# A helical minibinder against a cyanovirin-N domain

The starting design is a 63-residue minibinder that lays two helices against a cyanovirin-N domain-containing protein from Agaricomycetes.

Target: MYTTQILSALFIIIPLFTTPGVHASGDFSATCSGYFVRDNHFLQANCGDGVGGFRDSTLDLNNCIGRSGNNLVCARNGGYAGSCSGCGIRTGAFMTCGCSGVALIADLDDCVANLGGNLACAV

Starting binder: MMSPAQRQERYRQLLRLVIKEKVAPFKAEGSMKNAGERLMEIFAEAERIVSEQMAREAAEEAA

Backbone model:
């Protein structure tokens, strides 16, 4: 098949030029302001677009966060709000929720990115 | 000397770091009595720690 596998130098070069920023980390709060959670699972923020402008953006956090036992975790279509209520941002980008009698916390900067002024899941 | 924007970013990063460190034992314990109140105390303590650190750094830069 590809007997040129001995020329692994091509593969080595390619891995060195990664594109980690696509889904690597969230960190939305670095470039967004006025952010809050409404209706238990909608994150709303005013976000910089990278070229000097700002946009209002809303993201359904159920698309980004799930519950695994007593942990809120970044998970695509995780649906955490099905078993959690009273969710809101308290300090920084940390969200707290009441989930079946337990207080749980998520660092939204782990799970949410600002992509050109649009909030998006970083999962 | 940091610009206002650089200072705001440093505050954000320090606050995130301090909070993550303080909540790690809380998350490991799971369901705890007065868990919501303890989280709010952690947040208040973290904000105080970071604000004092930023003020100290600003004073040292001005000296």
């Amino acid at each position: 098949m590809y007997t040129t596998q001995i020329l692994s130098a091509l593969f080595i070069i390619i891995p060195l030029f990664t594109t980690p920023g696509v889904h690597a980390s969230g960190d939305f709060s670095a470039t967004c302001s006025g952010y809050f959670v409404r209706d238990n699972h909608f994150l709303q923020a005013n976000c910089g677009d990278g070229v000097g402008g700002f946009r209002d953006s809303t993201l359904d956090l159920n698309n980004c966060i799930g519950r695994s036992g007593n942990n809120l975790v970044c998970a695509r279509n995780g649906g955490y709000a099905g078993s959690c209520s009273g969710c809101g941002i308290r300090t920084g980008a940390f969200m707290t929720c009441g989930c079946s009698g337990v207080a749980l916390i998520a660092d939204l900067d782990d799970c949410v990115a600002n992509l050109g002024g649009n909030l998006a899941c970083a999962v | 000397m940091m610009s206002p924007a650089q200072r705001q970013e440093r505050y954000r990063q320090l606050l995130r770091l301090v909070i993550k460190e303080k909540v790690a034992p809380f998350k490991a314990e799971g369901s705890m009595k007065n868990a919501g109140e303890r989280l709010m105390e952690i947040f208040a303590e973290a904000e105080r720690i970071v604000s004092e650190q930023m003020a100290r750094e600003a004073a040292e830069e001005a000296a």

From helix 1, Arg12, Arg16 and Lys20 form salt bridges with an acidic patch made of the target's Asp27, Asp107, Asp109 and Asp110. From helix 2, Ala35, Leu39 and Phe43 rest on strands bearing the target's Thr91, Phe94, Ala103 and Ile105. Every structure and change in binding described here is predicted, not measured. Each mutant is made from the running best, initially this design.

## The acidic patch and its rim

The predicted outcome for R16Q+F43N, relative to the running best, is a large loss. No reliable binding mode emerges. The binder gives up both Arg16's salt bridges and Phe43's broad contact with the strands, and either could be responsible.

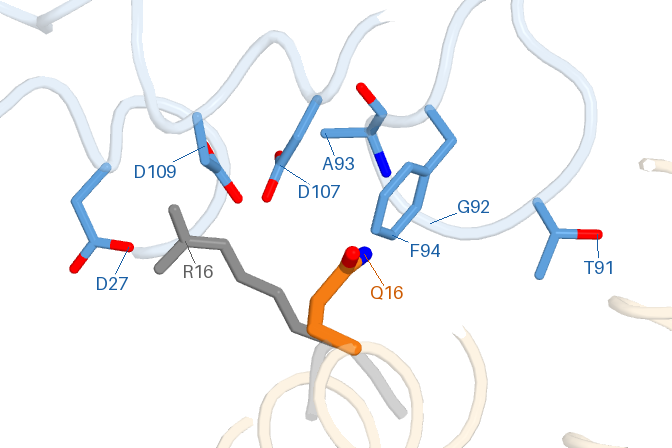
R16Q on the earlier pose near target Phe94, Asp107 and Asp109, with the old side chain gray, the new orange and target residues blue. The close-ups each come from a single predicted structure, whose polar contacts are dashed; the discussion ignores those that don't recur across predictions.

With R16K+I19G, the binder's modelled hold loosens greatly, and its placement becomes uncertain. Lysine keeps the charge but lacks arginine's broad hydrogen-bonding head. Glycine removes the side chain that met target Thr91 and Phe94, and may destabilize the helix.

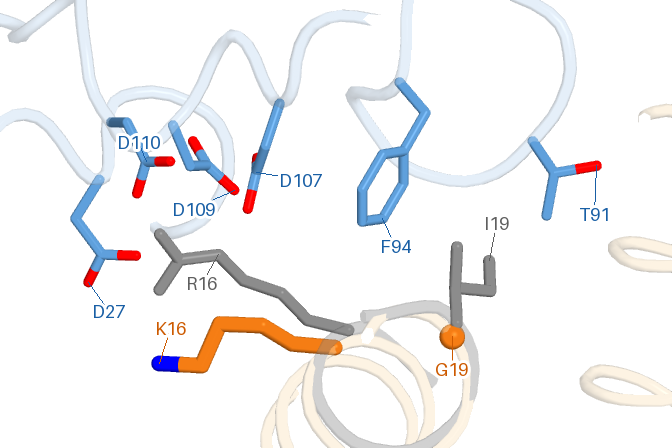
R16K+I19G on the earlier pose, near target Thr91, Phe94 and Asp107.

The binder is changed by K20Y+F26L, and severe impairment is predicted. Tyr20 still meets target Phe94 but cannot replace lysine's salt bridges to Asp107 and Asp110. Binder Phe26 only grazed the target, so the lost charge is the likelier cause.

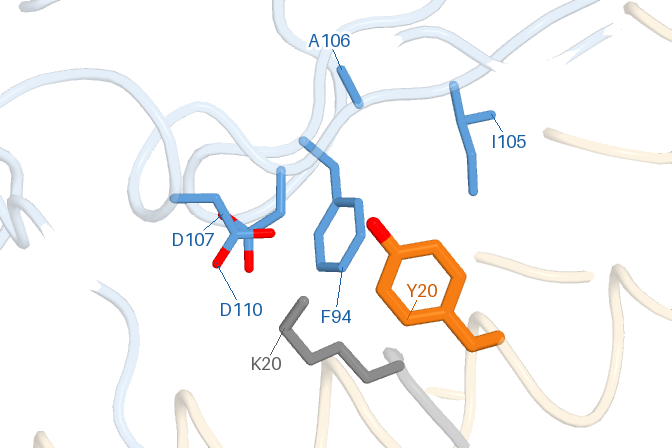
K20Y beside target Phe94, Asp107 and Asp110.

In silico, the affinity of M1N+I19T improves over the running best, and both mutations are kept. Binder position 1 makes no lasting contact. The smaller Thr19 retains target Phe94 but releases Thr91. Elsewhere, binder Phe26 gains target Ile105, binder Glu9 no longer crowds the like-charged target Asp27, and binder Phe43 loses some packing. No single cause stands out.

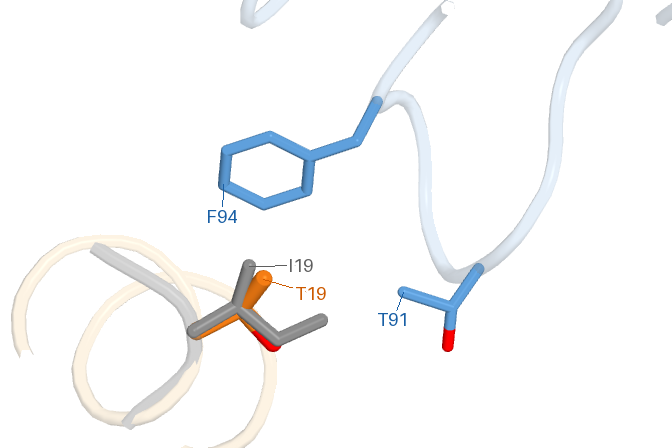
I19T beside target Thr91 and Phe94.

## Aromatic and charged contacts across both helices

The E9I+F43R mutant should bind far less tightly than the running best. Binder position 9 loses only a glancing contact, while Arg43 trades the ring's packing against target Arg90, Thr91 and Thr96 for a hydrogen bond to Thr91. The binder shifts, and its Arg12 lets go of target Asp27 and Ser29.

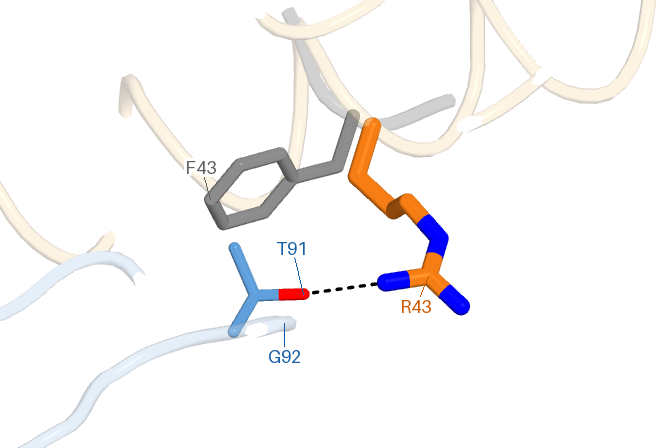
F43R near target Thr91 and Gly92, with the old binder superposed on the new pose.

For R16Y+F43N, the computed outcome is a heavy loss, with no dependable pose. Tyrosine cannot reproduce Arg16's salt bridges to target Asp27, Asp107 and Asp110, and the small, polar asparagine offers little of Phe43's packing surface.

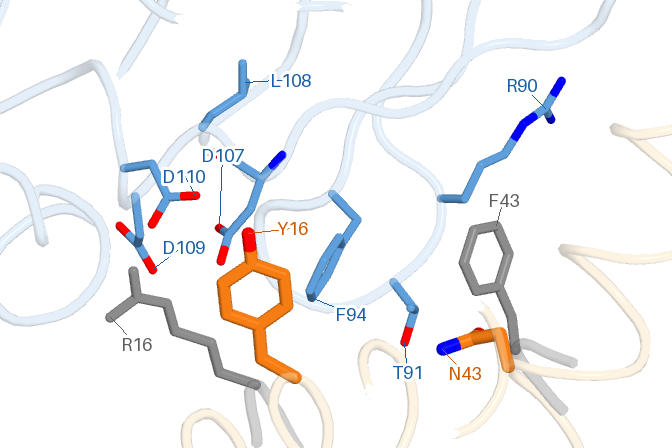
R16Y+F43N on the earlier pose, near target Arg90, Thr91 and Asp107.

With K20Y+L39F, the predicted grip slackens sharply, and the binder finds no convincing seat. Lys20's charge is again removed, while a rigid ring may fit poorly where Leu39 met target Ile105.

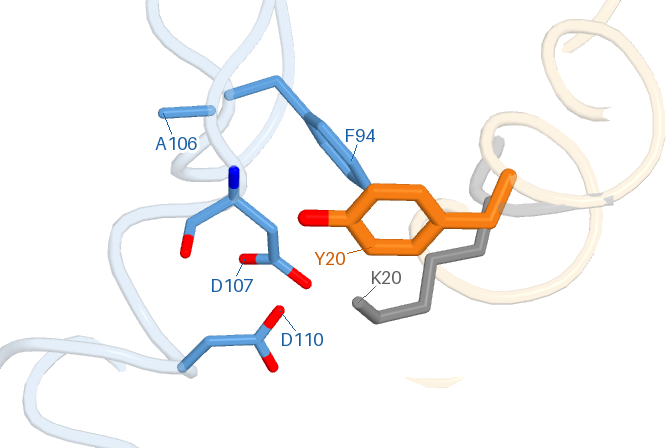
K20Y on the earlier pose, near target Phe94, Asp107 and Asp110.

The binder receives E9F+R12Q+K27I, and the expected result is major impairment. Its position cannot be assigned with confidence. Its Glu9 and Lys27 only brushed the target, so suspicion falls on losing Arg12, which paired with target Asp27 and Asp109 and hydrogen-bonded to Ser29.

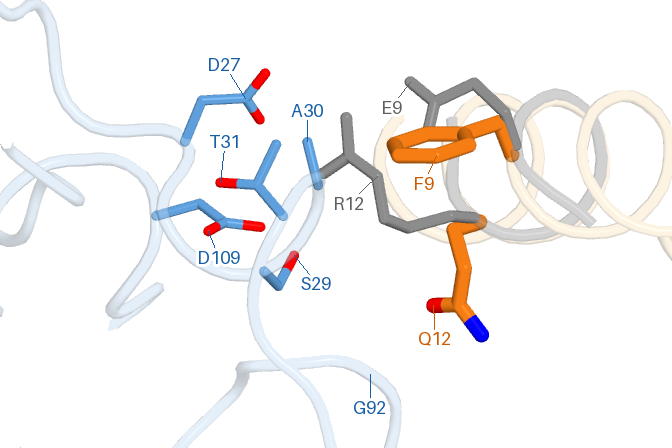
E9F+R12Q on the earlier pose, near target Asp27, Ser29 and Asp109.

## The strand at target Ala103 and the binder's periphery

The computed affinity of L17E+A35G+V50T rises above the running best, and all three mutations carry forward. Binder positions 17 and 50 have no stable target contact, and Gly35 skims target Ala103 as alanine did. The contacts do not explain the gain.

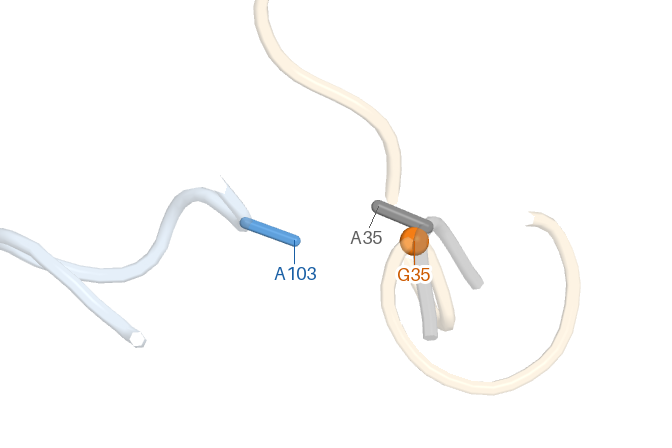
A35G beside target Ala103.

The P25E+G35S mutant should bind more tightly, and it becomes the running best. Binder position 25 stays out of contact, but Ser35 settles against target Ala103 and hydrogen-bonds to its backbone, plausibly a good use of a small hydroxyl. Binder Lys27, Met32 and Phe43 also gain contacts with target Asn71, Asn70 and Ile105, respectively.

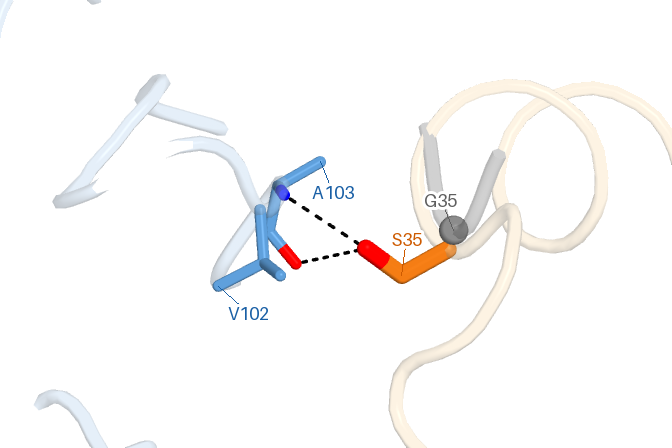
G35S near target Val102 and Ala103, with the old binder superposed on the new pose.

Against the running best, the predicted outcome for R56Q+E60K is a loss. Neither position engages the target before or after, suggesting an indirect effect. Binder Met32 and Phe43 lose their contacts with target Asn70 and Ile105, although binder Met40 reaches target Arg90.

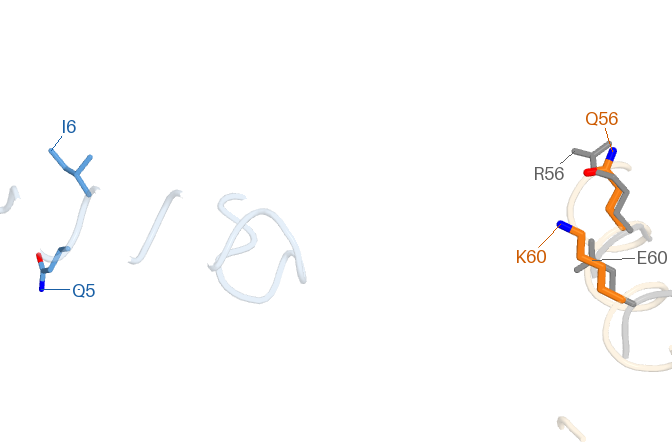
R56Q+E60K with target Gln5 and Ile6.

With L14F+M32R, the modelled hold loosens. Binder position 14 remains outside the interface. In the binder's loop, Met32 lay against target Asn70 and Val102, whereas the charged Arg32 finds no steady partner. Nearby, binder Ser35 loses its attachment to target Ala103.

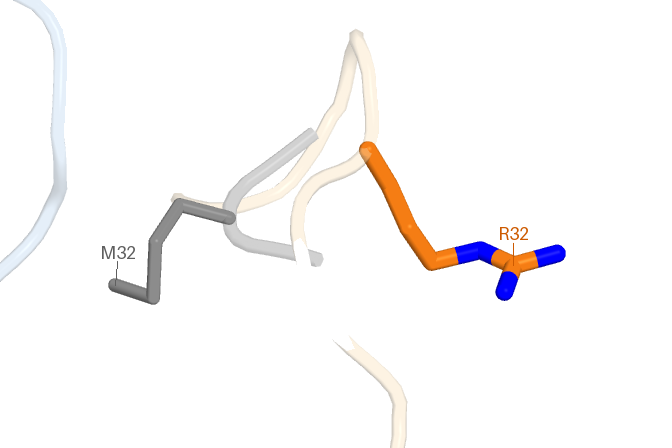
M32R, with the old binder superposed on the new pose and no target residue close enough to draw.

The binder is changed by S35R+T50V, and steep impairment follows in the prediction. Arg35 keeps the backbone hydrogen bond to target Ala103 and adds Val102, while binder position 50 stays out of contact. However, binder Arg16 loses its bridge to target Asp27 and its packing against Phe94 and Asp107. Accommodating bulk at one site may cost contacts at another.

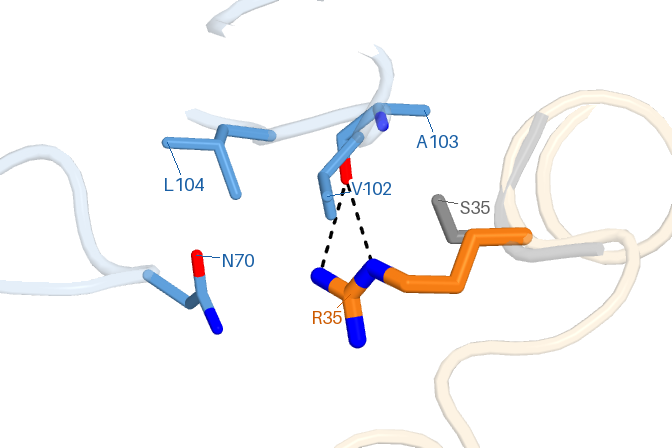
S35R beside target Asn70, Val102 and Ala103.

## Around target Phe94

In silico, the affinity of R16H+R56I falls far below the running best. Shorter and mostly neutral, His16 touches target Phe94 and hydrogen-bonds to Asp107, but forms none of arginine's salt bridges. Since binder position 56 makes no contact, those bridges are the likelier explanation.

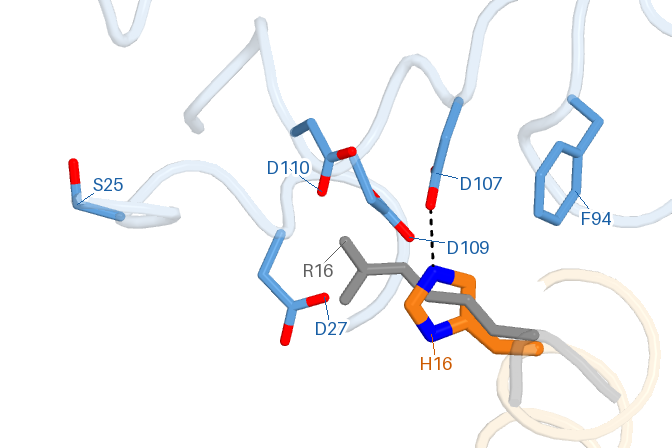
R16H among target Asp27, Phe94, Asp107 and Asp110.

The T19I+T50V mutant should bind about as well as the running best, which stays in place. Ile19 regains target Thr91, and more packing appears nearby, while binder Val50 has no target partner. Undoing these earlier mutations together costs little, suggesting that neither threonine is essential here.

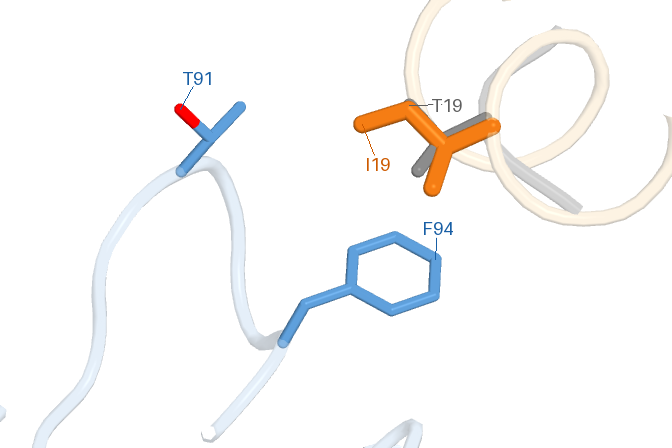
T19I beside target Thr91 and Phe94.

## The strand surface and its margins

The computed outcome for S35L+R56Y is a large loss against the running best. Neither new side chain holds the target. Leucine lacks the hydroxyl for a hydrogen bond to target Ala103 and may be too bulky for the site. Binder Phe43 also parts from target Ile105.

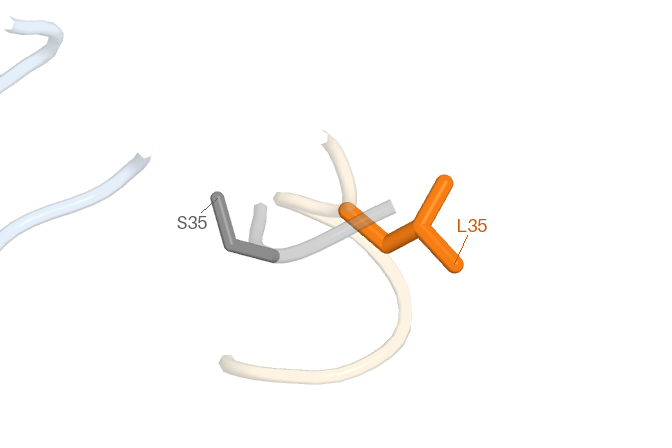
S35L, with the old binder superposed on the new pose and no target residue within drawing range.

With F26M+L39Y, the predicted hold weakens greatly. Binder position 26 has no lasting contact either way. Leu39 spanned target Ala103 and Ile105, but the larger tyrosine retains only Ile105. The binder shifts, perhaps to make room, and its Arg12 leaves target Asp27 and Ser29 for Cys32 and Tyr35.

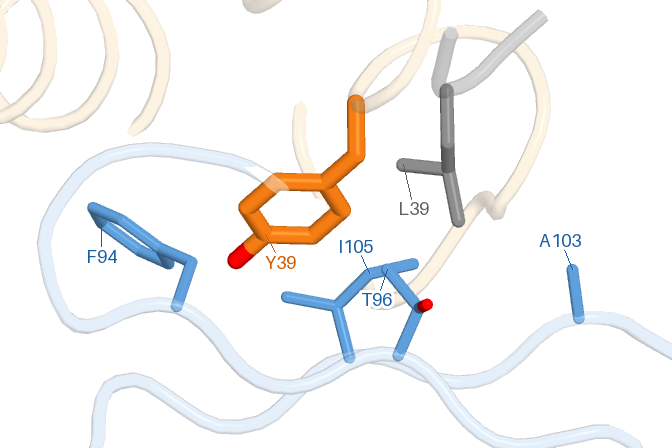
L39Y near target Phe94, Thr96, Ala103 and Ile105.

The binder takes on K27I+E47A, and impairment is expected. These nonpolar replacements remove hydrogen bonds from Lys27 to target Asn71 and from Glu47 to target Thr91. Some packing against the strands also goes, and the contributions cannot be separated.

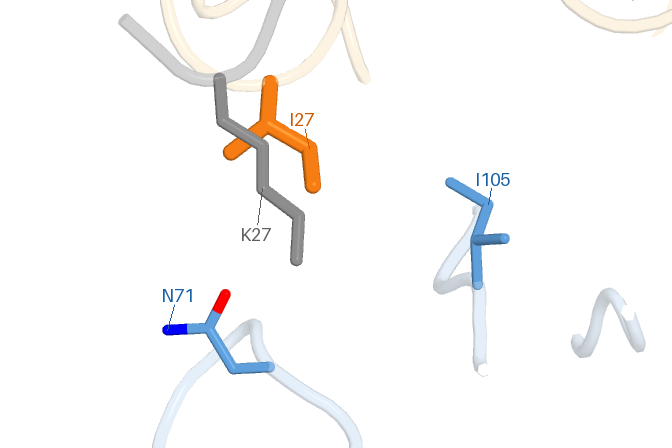
K27I near target Asn71 and Ile105.

The calculated affinity of L14I+E17D is on par with the running best, so neither mutation is kept. Both are conservative exchanges at positions without persistent target contact.

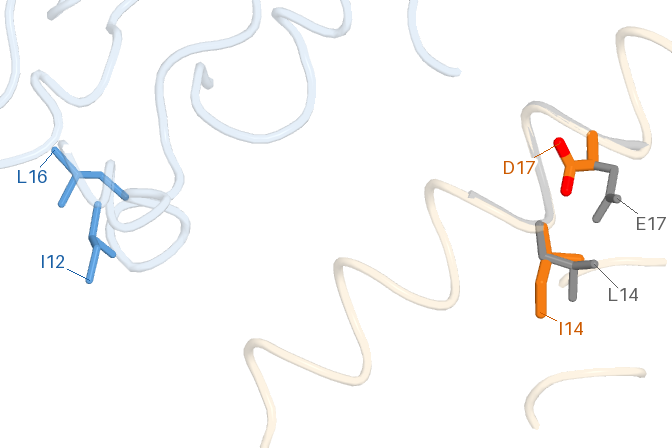
L14I+E17D with target Ile12 and Leu16.

## The assembled interface

The overall best design is the one reached with P25E+G35S. It carries M1N+L17E+I19T+P25E+A35S+V50T relative to the start and is predicted to bind far better, with a confidently modelled interface.

Final binder: NMSPAQRQERYRQLLREVTKEKVAEFKAEGSMKNSGERLMEIFAEAERITSEQMAREAAEEAA

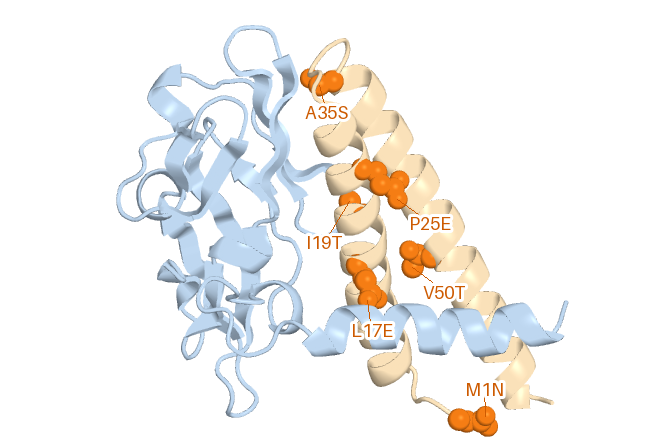
The final complex, with the target pale blue, the binder pale orange and side chains that differ from the start as orange spheres.

The predictions favor long, positive side chains facing the target's acidic patch: arginine at binder positions 12 and 16, and lysine at 20. Against the strands they favor hydrophobic Leu39 and Phe43, supported by Met32 in the binder's loop. Binder position 35 appears to suit a small side chain that can hydrogen-bond to the backbone of target Ala103, while position 19 accepts threonine or isoleucine beside target Phe94. The binder's Lys27 and Glu47 supply flanking hydrogen bonds.

Because the mutations come in groups, each preference is an inference. Taken together, the predictions argue against neutralizing the binder's basic cluster, putting polar or charged residues at 43, charging position 32, stripping the flanking hydrogen bonds, or crowding the strands with aromatic rings at 39 or bulky side chains at 35.